# Nanobody mutations against a Roadblock/LAMTOR2 domain protein

The target is a Roadblock/LAMTOR2 domain-containing protein from Actinomycetes.

Target sequence: MASDDDSELIAVMRALREQVVGVTDVAVATRDGLLIAADSGEEVDLDRLAALAAATLGLASGGGAAVDRGVPGQVTLEYSSGYLAVRPVGSTALMVVLGDRGMDLAGFRAHAQAAVEGLGTLLAAEKVHAHTDI

Starting nanobody, numbered sequentially: QVQLVESGGGLVQAGGSLRLSCAASGSVFRIRAMGWYRQAPGKERELVAAIYSLNGNTTYADSVKGRFTISRDNAKNTVYLQMNSLKPEDTAVYYCAANLYNSKLNYWGQGTQVTVSS

This is the structural model for those sequences.
């Protein structure tokens, strides 16, 4: 069996990337670090990015519990050449974003929740479609 | 990477029930969906039922809705197909299948024969 084209997920991620200056790549993955879909350049190692995002969100979750500050809303890692941001998508998935040094962090904050909600709605509706390949 | 072992097929009278099992091993955490296909002689293989790992959503062929139920035991990495009110037209080889993240290929079991007599 096989799932359908991820085009609706990609459209949500593309809209976020187009609305926020400096966002270069957007991906959605499981909380276990398995890539689901992405709107990104070919040079990005998406499997590694998904795994890193899951580990980062896991650490943030443990950290929030340890310091009694609840669950993570967003993790942002600032690097010398840009940013990596991770947000939960429901209880089973996550969104990860790469940005360059000029990334509009305020714009990301303004648009990211709608993207997360859109991805969550689409993922909740996914199911197997018929496949007759023998 | 993933191995699928089916069991539970056999011969049953019309109106009877069977329960198929499919135990998965190997890289089971990567399973995106599992399910059952069937193929009767002279017909194309068709999806019978499937369950999606991330959200638990199920899919059924119209011909089996209300009679067949797919379920999953996460602790055993096993998917079941409860087949009730069986009809002669349900006679087929039933195949377990799994689809993984980051793979376009399905993994298949060897198949198990289900025969429903009049």
């Amino acid at each position: 069996m096989a799932s359908d084209d991820d085009s609706e997920l990609i459209a949500v991620m593309r809209a976020l990337r187009e609305q926020v200056v400096g966002v270069t790549d957007v991906a959605v993955a499981t909380r276990d670090g398995l890539l689901i879909a992405a709107d990104s350049g070919e040079e990005v190692d998406l499997d590694r990015l998904a795994a890193l995002a899951a580990a980062t969100l896991g650490l943030a979750s443990g950290g929030g519990a340890a310091v009694d500050r609840g669950v993570p809303g967003q993790v942002t890692l600032e690097y010398s050449s840009g940013y990596l941001a991770v947000r939960p998508v429901g209880s089973t998935a996550l969104m990860v974003v790469l940005g360059d040094r000029g990334m509009d962090l305020a714009g990301f904050r303004a648009h990211a929740q709608a993207a997360v909600e859109g991805l969550g709605t689409l993922l909740a509706a996914e199911k197997v479609h018929a496949h007759t390949d023998i | 990477q993933v191995q699928l072992v089916e069991s539970g097929g056999g011969l049953v009278q019309a109106g009877g029930s069977l329960r198929l099992s499919c135990a998965a091993s190997g890289s089971v955490f990567r399973i995106r969906a599992m399910g059952w296909y069937r193929q009767a002689p002279g017909k194309e293989r068709e999806l019978v039922a499937a369950i999606y790992s991330l959200n638990g959503n199920t899919t059924y062929a119209d011909s089996v809705k209300g009679r067949f139920t797919i379920s999953r035991d996460n602790a055993k990495n096993t998917v079941y197909l409860q087949m009730n009110s069986l009809k002669p037209e349900d006679t087929a080889v039933y195949y377990c299948a799994a689809n993984l993240y980051n793979s376009k290929l399905n993994y298949w079991g060897q198949g198990t024969q289900v025969t429903v007599s009049s």

All structures and binding changes here are computed predictions, unconfirmed by measurement.

## Round 1: Ala50→Ile + Asn102→Val

Do branched hydrophobic side chains suit CDR2 and CDR3? The pair is expected to hurt badly, leaving no reliable pose. Ile50 may crowd target Val128, where alanine fitted, and Val102 cannot keep asparagine's hydrogen bond to target Asp47.

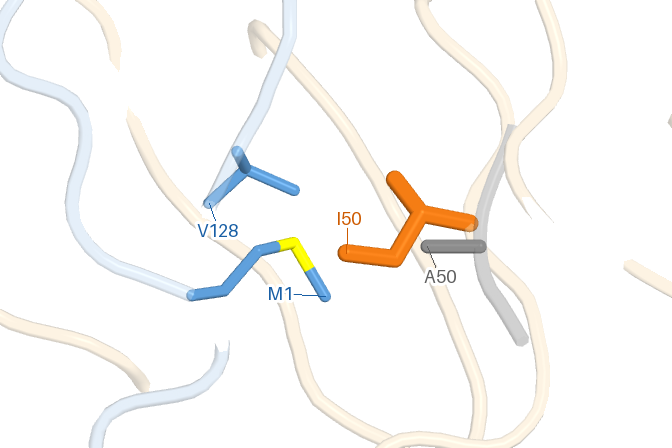
Ala50→Ile near target Met1 and Val128, with the old side chain gray, the new one orange and target residues blue. Only one of the repeated predictions is pictured each time, with dashes for its possible hydrogen bonds; only those that persist from model to model count as bonds in the text.

## Round 2: Tyr52→Leu + Asn106→Ser

What about smaller residues in these loops? They are expected to help, and this becomes the parent sequence. Leu52 still lies against target Glu126, Lys127 and Val128, without tyrosine's hydrogen bond to Glu126. Position 106 switches its hydrogen bond from the backbone of target Met1 to that of Ile134. Binder Arg32 loses its salt bridge to target Asp6, so the contacts alone do not explain the gain.

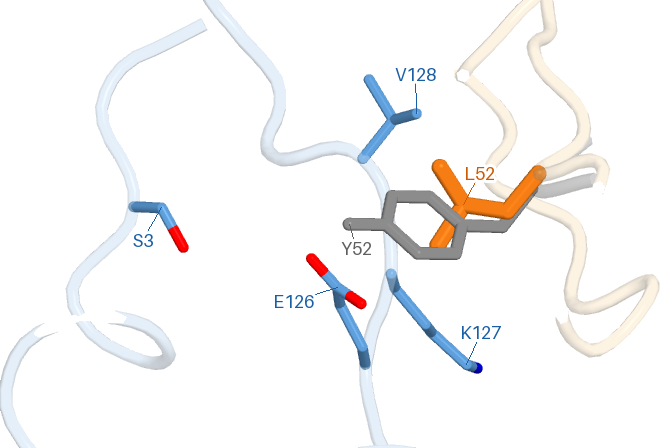
Tyr52→Leu beside target Glu126, Lys127 and Val128.

## Round 3: Phe29→Ser + Leu52→Phe

Can CDR1 give up a ring while CDR2 gains one? This is expected to hurt greatly, and placement becomes uncertain. Serine probably cannot cover target Leu34 as Phe29 did, while Phe52 may fit poorly along target residues 126–128.

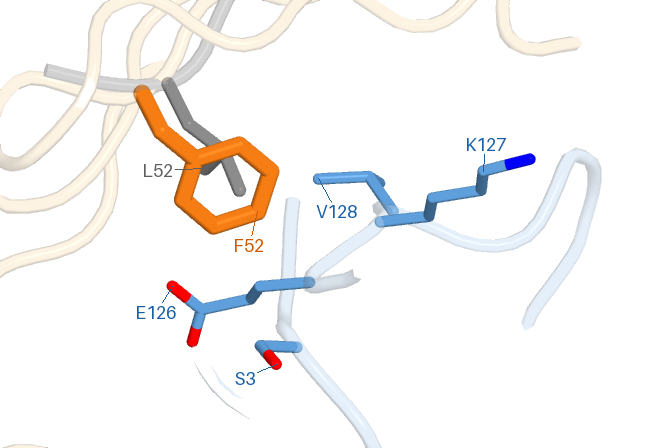
Leu52→Phe beside target Glu126, Lys127 and Val128.

## Round 4: Leu54→Phe + Ser106→Gly

How does more bulk in CDR2 and less in CDR3 fare? It is expected to hurt. Phe54 keeps target Leu123 but trades Thr92 for Thr30, and binder Tyr101 loses target Ile36, perhaps displaced by the new ring. Gly106 drops the bond to target Ile134.

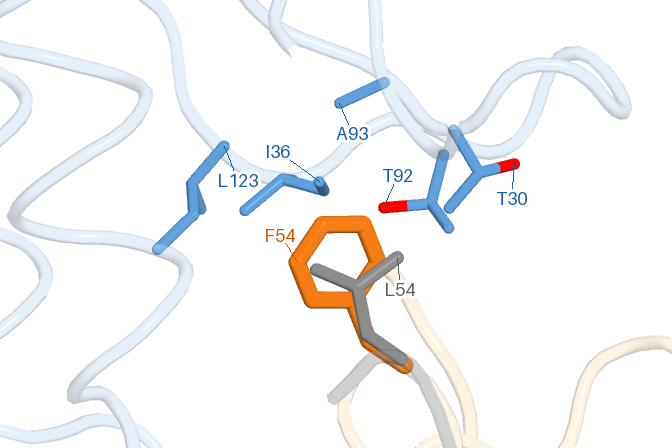
Leu54→Phe among target Thr30, Ile36, Thr92 and Leu123.

## Round 5: Ala50→Val + Asn57→Gln

Does CDR2 accept two modest enlargements? They are expected to hurt severely, with no dependable pose. Asn57 bonded to the backbone of target Ala124 and Glu126, and glutamine may overshoot. Val50 could also crowd target Val128.

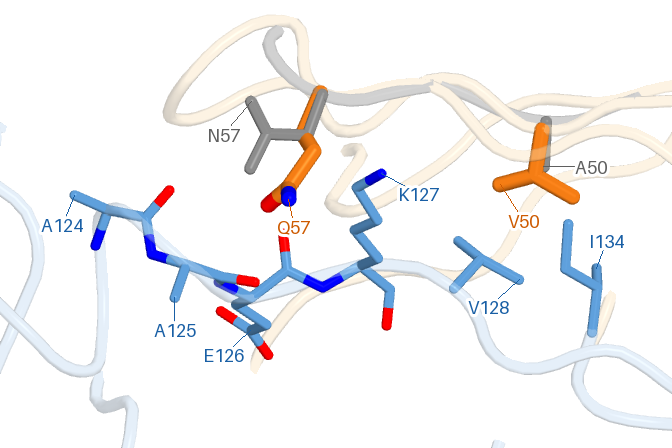
Asn57→Gln + Ala50→Val overlaid on the parent pose, near target Ala124, Glu126 and Val128.

## Round 6: Arg30→Lys + Asn57→Phe

What follows from lysine in CDR1 and a ring in CDR2? The pair is expected to hurt badly, and the pose is unresolved. Arg30 only grazed target Leu34, so the likelier cause is Phe57, whose side chain cannot hydrogen-bond to the target backbone.

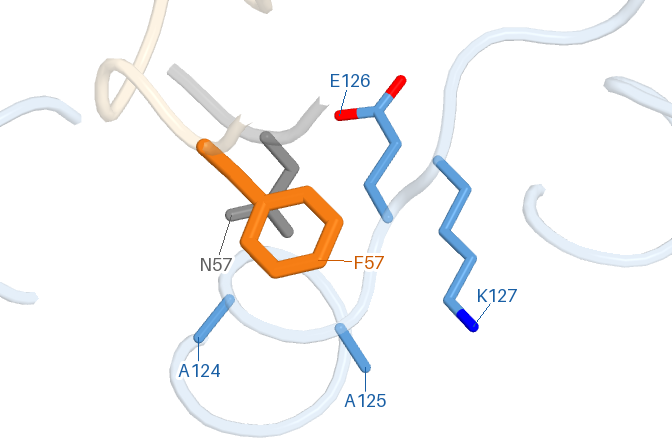
Asn57→Phe beside target Ala124, Glu126 and Lys127.

## Round 7: Leu52→Val + Ser106→Asp

What if CDR2 shrinks and CDR3 gains an acid? This is expected to help and becomes the new parent sequence. Val52 keeps target Glu126 and Lys127 while releasing Val128. Asp106 and framework Tyr37 leave target Ile134 to nestle against Met1 and bond to its backbone, and binder Arg32 regains target Asp6. The carboxylate may suit the target's positive amino terminus, though neither mutation is tested alone.

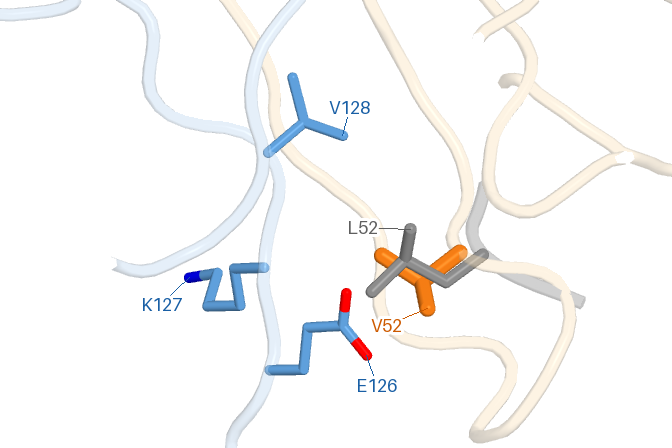
Leu52→Val beside target Glu126, Lys127 and Val128.

## Round 8: Ala50→Ser + Tyr101→Phe

Does it matter if CDR2 gains a hydroxyl and CDR3 loses one? The exchange is expected to hurt greatly. Ser50 still meets target Val128, and Phe101 still covers target Thr30, Leu34 and Ile36. Elsewhere, binder Tyr37 loses its Met1 bond and binder Thr59 its Val128 packing, but these losses hardly explain so large a drop.

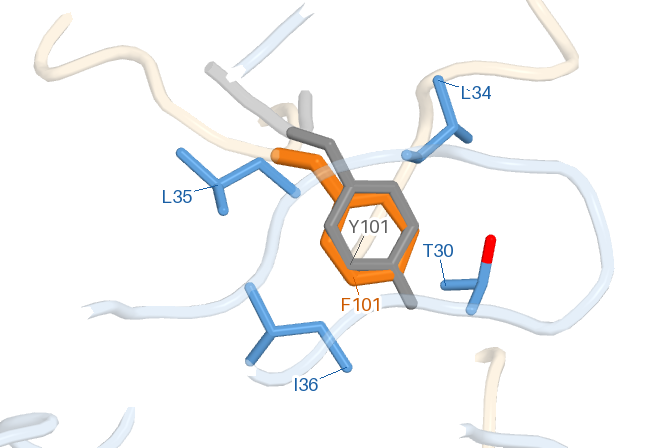
Tyr101→Phe against target Thr30, Leu34 and Ile36.

## Round 9: Phe29→Ile + Tyr101→Ile

Can isoleucine replace rings in CDR1 and CDR3? The swap is expected to hurt. Both positions still touch target Leu34, but Ile101 misses Thr30 and Ile36, suggesting that this patch favors a broad side chain.

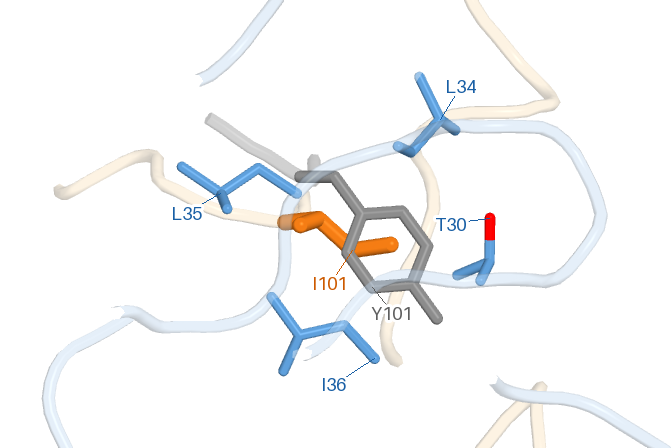
Tyr101→Ile near target Thr30, Leu34 and Ile36.

## Round 10: Asn57→His + Ala97→Tyr

How do polar rings fare in CDR2 and CDR3? They are expected to hurt severely, yielding no trustworthy pose. Histidine may not reproduce Asn57's backbone bonds, and tyrosine may crowd target Met1, which Ala97 only brushed.

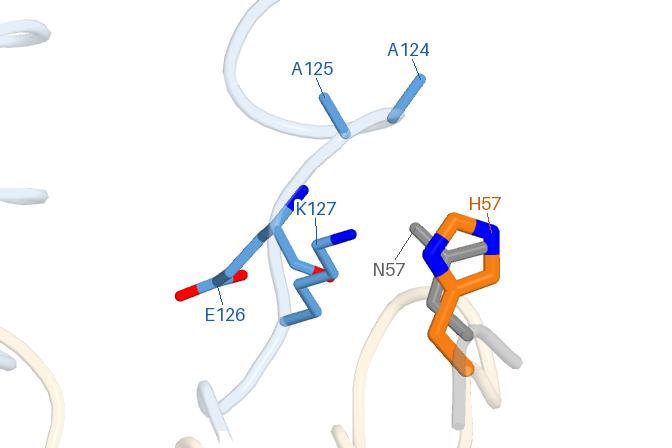
Asn57→His beside target Ala124, Glu126 and Lys127.

## Round 11: Val52→Tyr + Leu105→Tyr

What does tyrosine bring to these CDR2 and CDR3 sites? Together the mutations are expected to hurt badly. Tyr52 recovers its hydrogen bond to target Glu126, while position 105 makes no lasting contact with either side chain. The contacts leave the loss unexplained, but an added hydrogen bond evidently guarantees nothing.

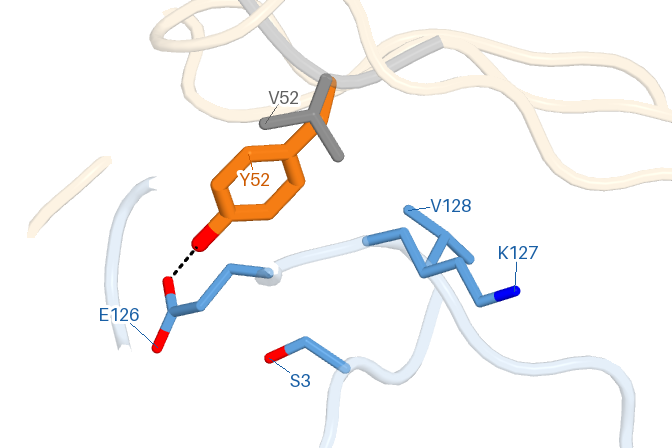
Val52→Tyr beside target Glu126, Lys127 and Val128.

## Round 12: Asn57→Arg + Tyr101→Val

Would a longer CDR2 residue and a shorter CDR3 one work? They are expected to hurt greatly, and no convincing pose emerges. Arginine probably disrupts Asn57's bonds and may repel target Lys127. Valine seems too small to span target Thr30, Leu34 and Ile36.

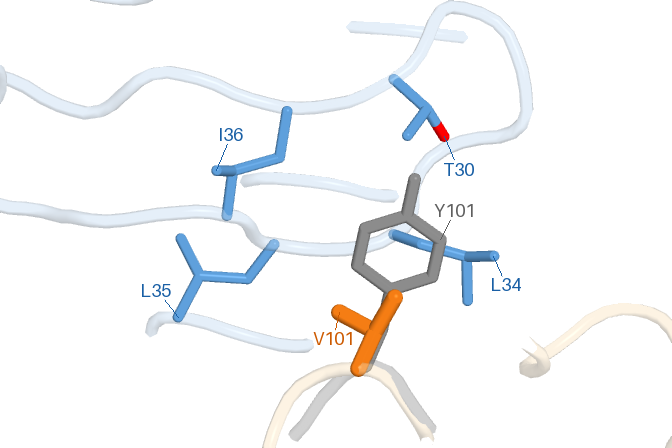
Tyr101→Val overlaid on the parent pose, near target Thr30, Leu34 and Ile36.

## Round 13: Arg30→Lys + Ala97→Ile

What if the CDR1 lysine accompanies a larger CDR3 residue? That is expected to hurt. Lys30 skims target Leu34 just as arginine did. Ile97 presses against target Met1, but binder Asn99 loses that contact, so the extra bulk may only displace existing packing.

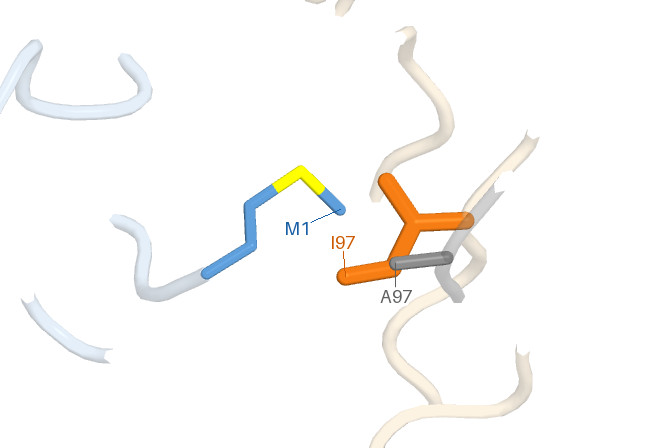
Ala97→Ile beside target Met1.

## Round 14: Tyr101→Thr + Asn102→Lys

How does CDR3 respond to two neighboring changes? They are expected to hurt severely. Lys102 replaces the hydrogen bond to target Asp47 with a salt bridge and leans on Leu35, but Thr101 only grazes target Leu34 and Leu35. The charge pair apparently cannot offset the lost aromatic packing.

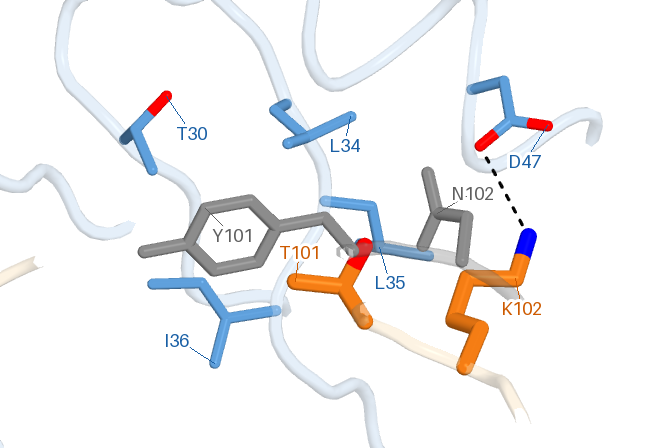
Tyr101→Thr + Asn102→Lys near target Leu34, Leu35 and Asp47.

## Round 15: Arg32→Asn + Asn55→Arg

Can arginine move from CDR1 to CDR2? The move is expected to hurt badly, leaving the pose in doubt. Asn32 cannot form salt bridges with target Asp6 and Glu126. Arg55 is probably too long to keep asparagine's bonds to the backbone of target Leu123, Ala124 and Glu126.

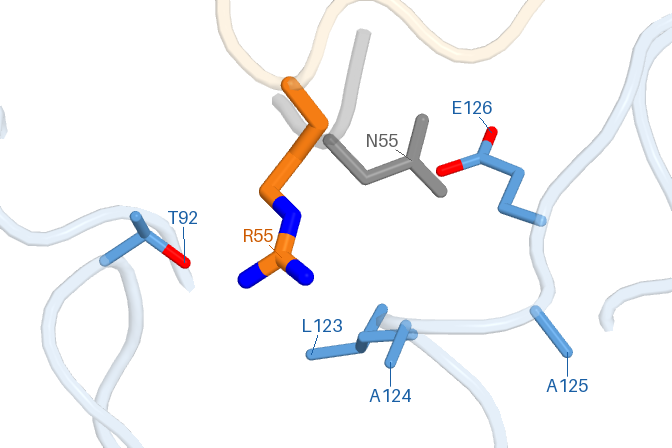
Asn55→Arg overlaid on the parent pose, near target Leu123, Ala124 and Glu126.

## Round 16: Ala33→Asn + Asp106→Tyr

Do larger polar residues suit CDR1 and CDR3? These are expected to hurt. Asn33 settles against target Val128, Tyr106 and framework Tyr37 meet target His131, and framework Arg45 reaches target Ile134. However, binder positions 37, 99 and 106 all lose target Met1, which seems the more valuable partner.

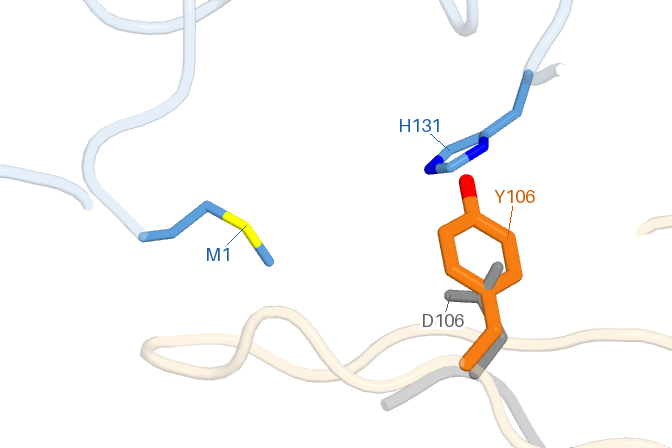
Ala33→Asn's companion mutation, Asp106→Tyr, near target Met1 and His131.

## Round 17: Val52→Asp + Asn99→Lys

What happens with new charges in CDR2 and CDR3? They are expected to hurt greatly, with no reliable placement. Asp52 may repel target Glu126, and Lys99, replacing a residue that lay against target Met1, may repel the amino terminus.

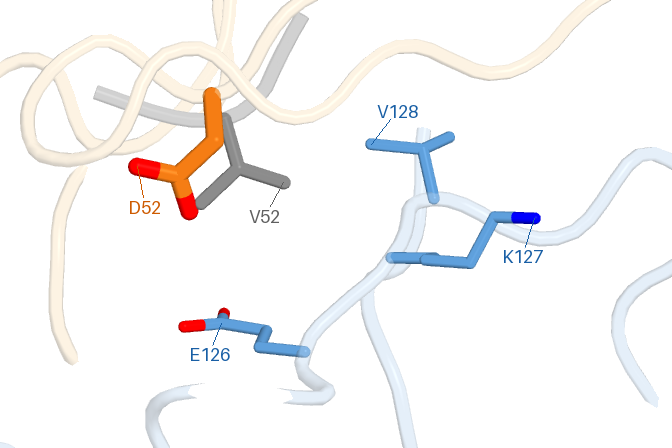
Val52→Asp overlaid on the parent pose, near target Glu126, Lys127 and Val128.

## What this target wants

The best design comes from round 7 and differs from the start by Tyr52→Val + Asn106→Asp. It has a confidently modelled interface, and its changes are expected to help greatly.

Final nanobody: QVQLVESGGGLVQAGGSLRLSCAASGSVFRIRAMGWYRQAPGKERELVAAIVSLNGNTTYADSVKGRFTISRDNAKNTVYLQMNSLKPEDTAVYYCAANLYNSKLDYWGQGTQVTVSS

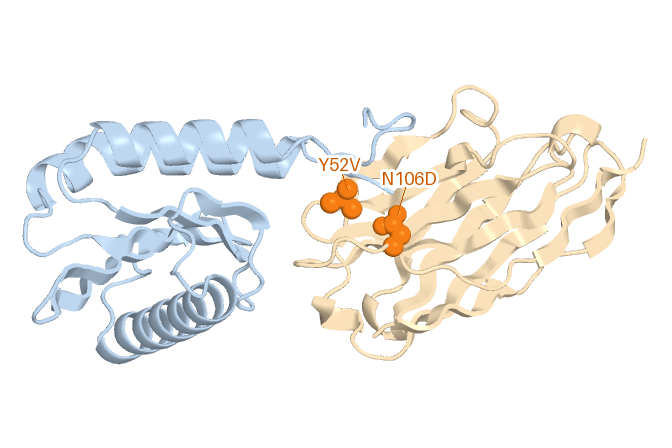
The final complex, with the target pale blue, the nanobody pale orange and the changed side chains as orange spheres.

Because mutations came in pairs, single-position preferences are inferences. Along target residues 123–128, the predictions favor a compact CDR2: Asn55, Asn57 and Thr59 bonding to the backbone, Ala50 against Val128, an aliphatic residue such as valine at 52, and Leu54 against Thr92 and Leu123.

They also favor aromatic cover from binder Phe29 on target Leu34 and binder Tyr101 across target Thr30, Leu34 and Ile36. Binder Arg32 pairs with target Asp6 and Glu126, binder Asn102 bonds to target Asp47, and binder Tyr37, Asn99 and Asp106 hold target Met1.

The predictions argue against replacing Asn57, enlarging positions 50 or 97, putting a ring or an acid at 52, shrinking Tyr101, or trading target Met1 for contacts near the target's carboxyl terminus.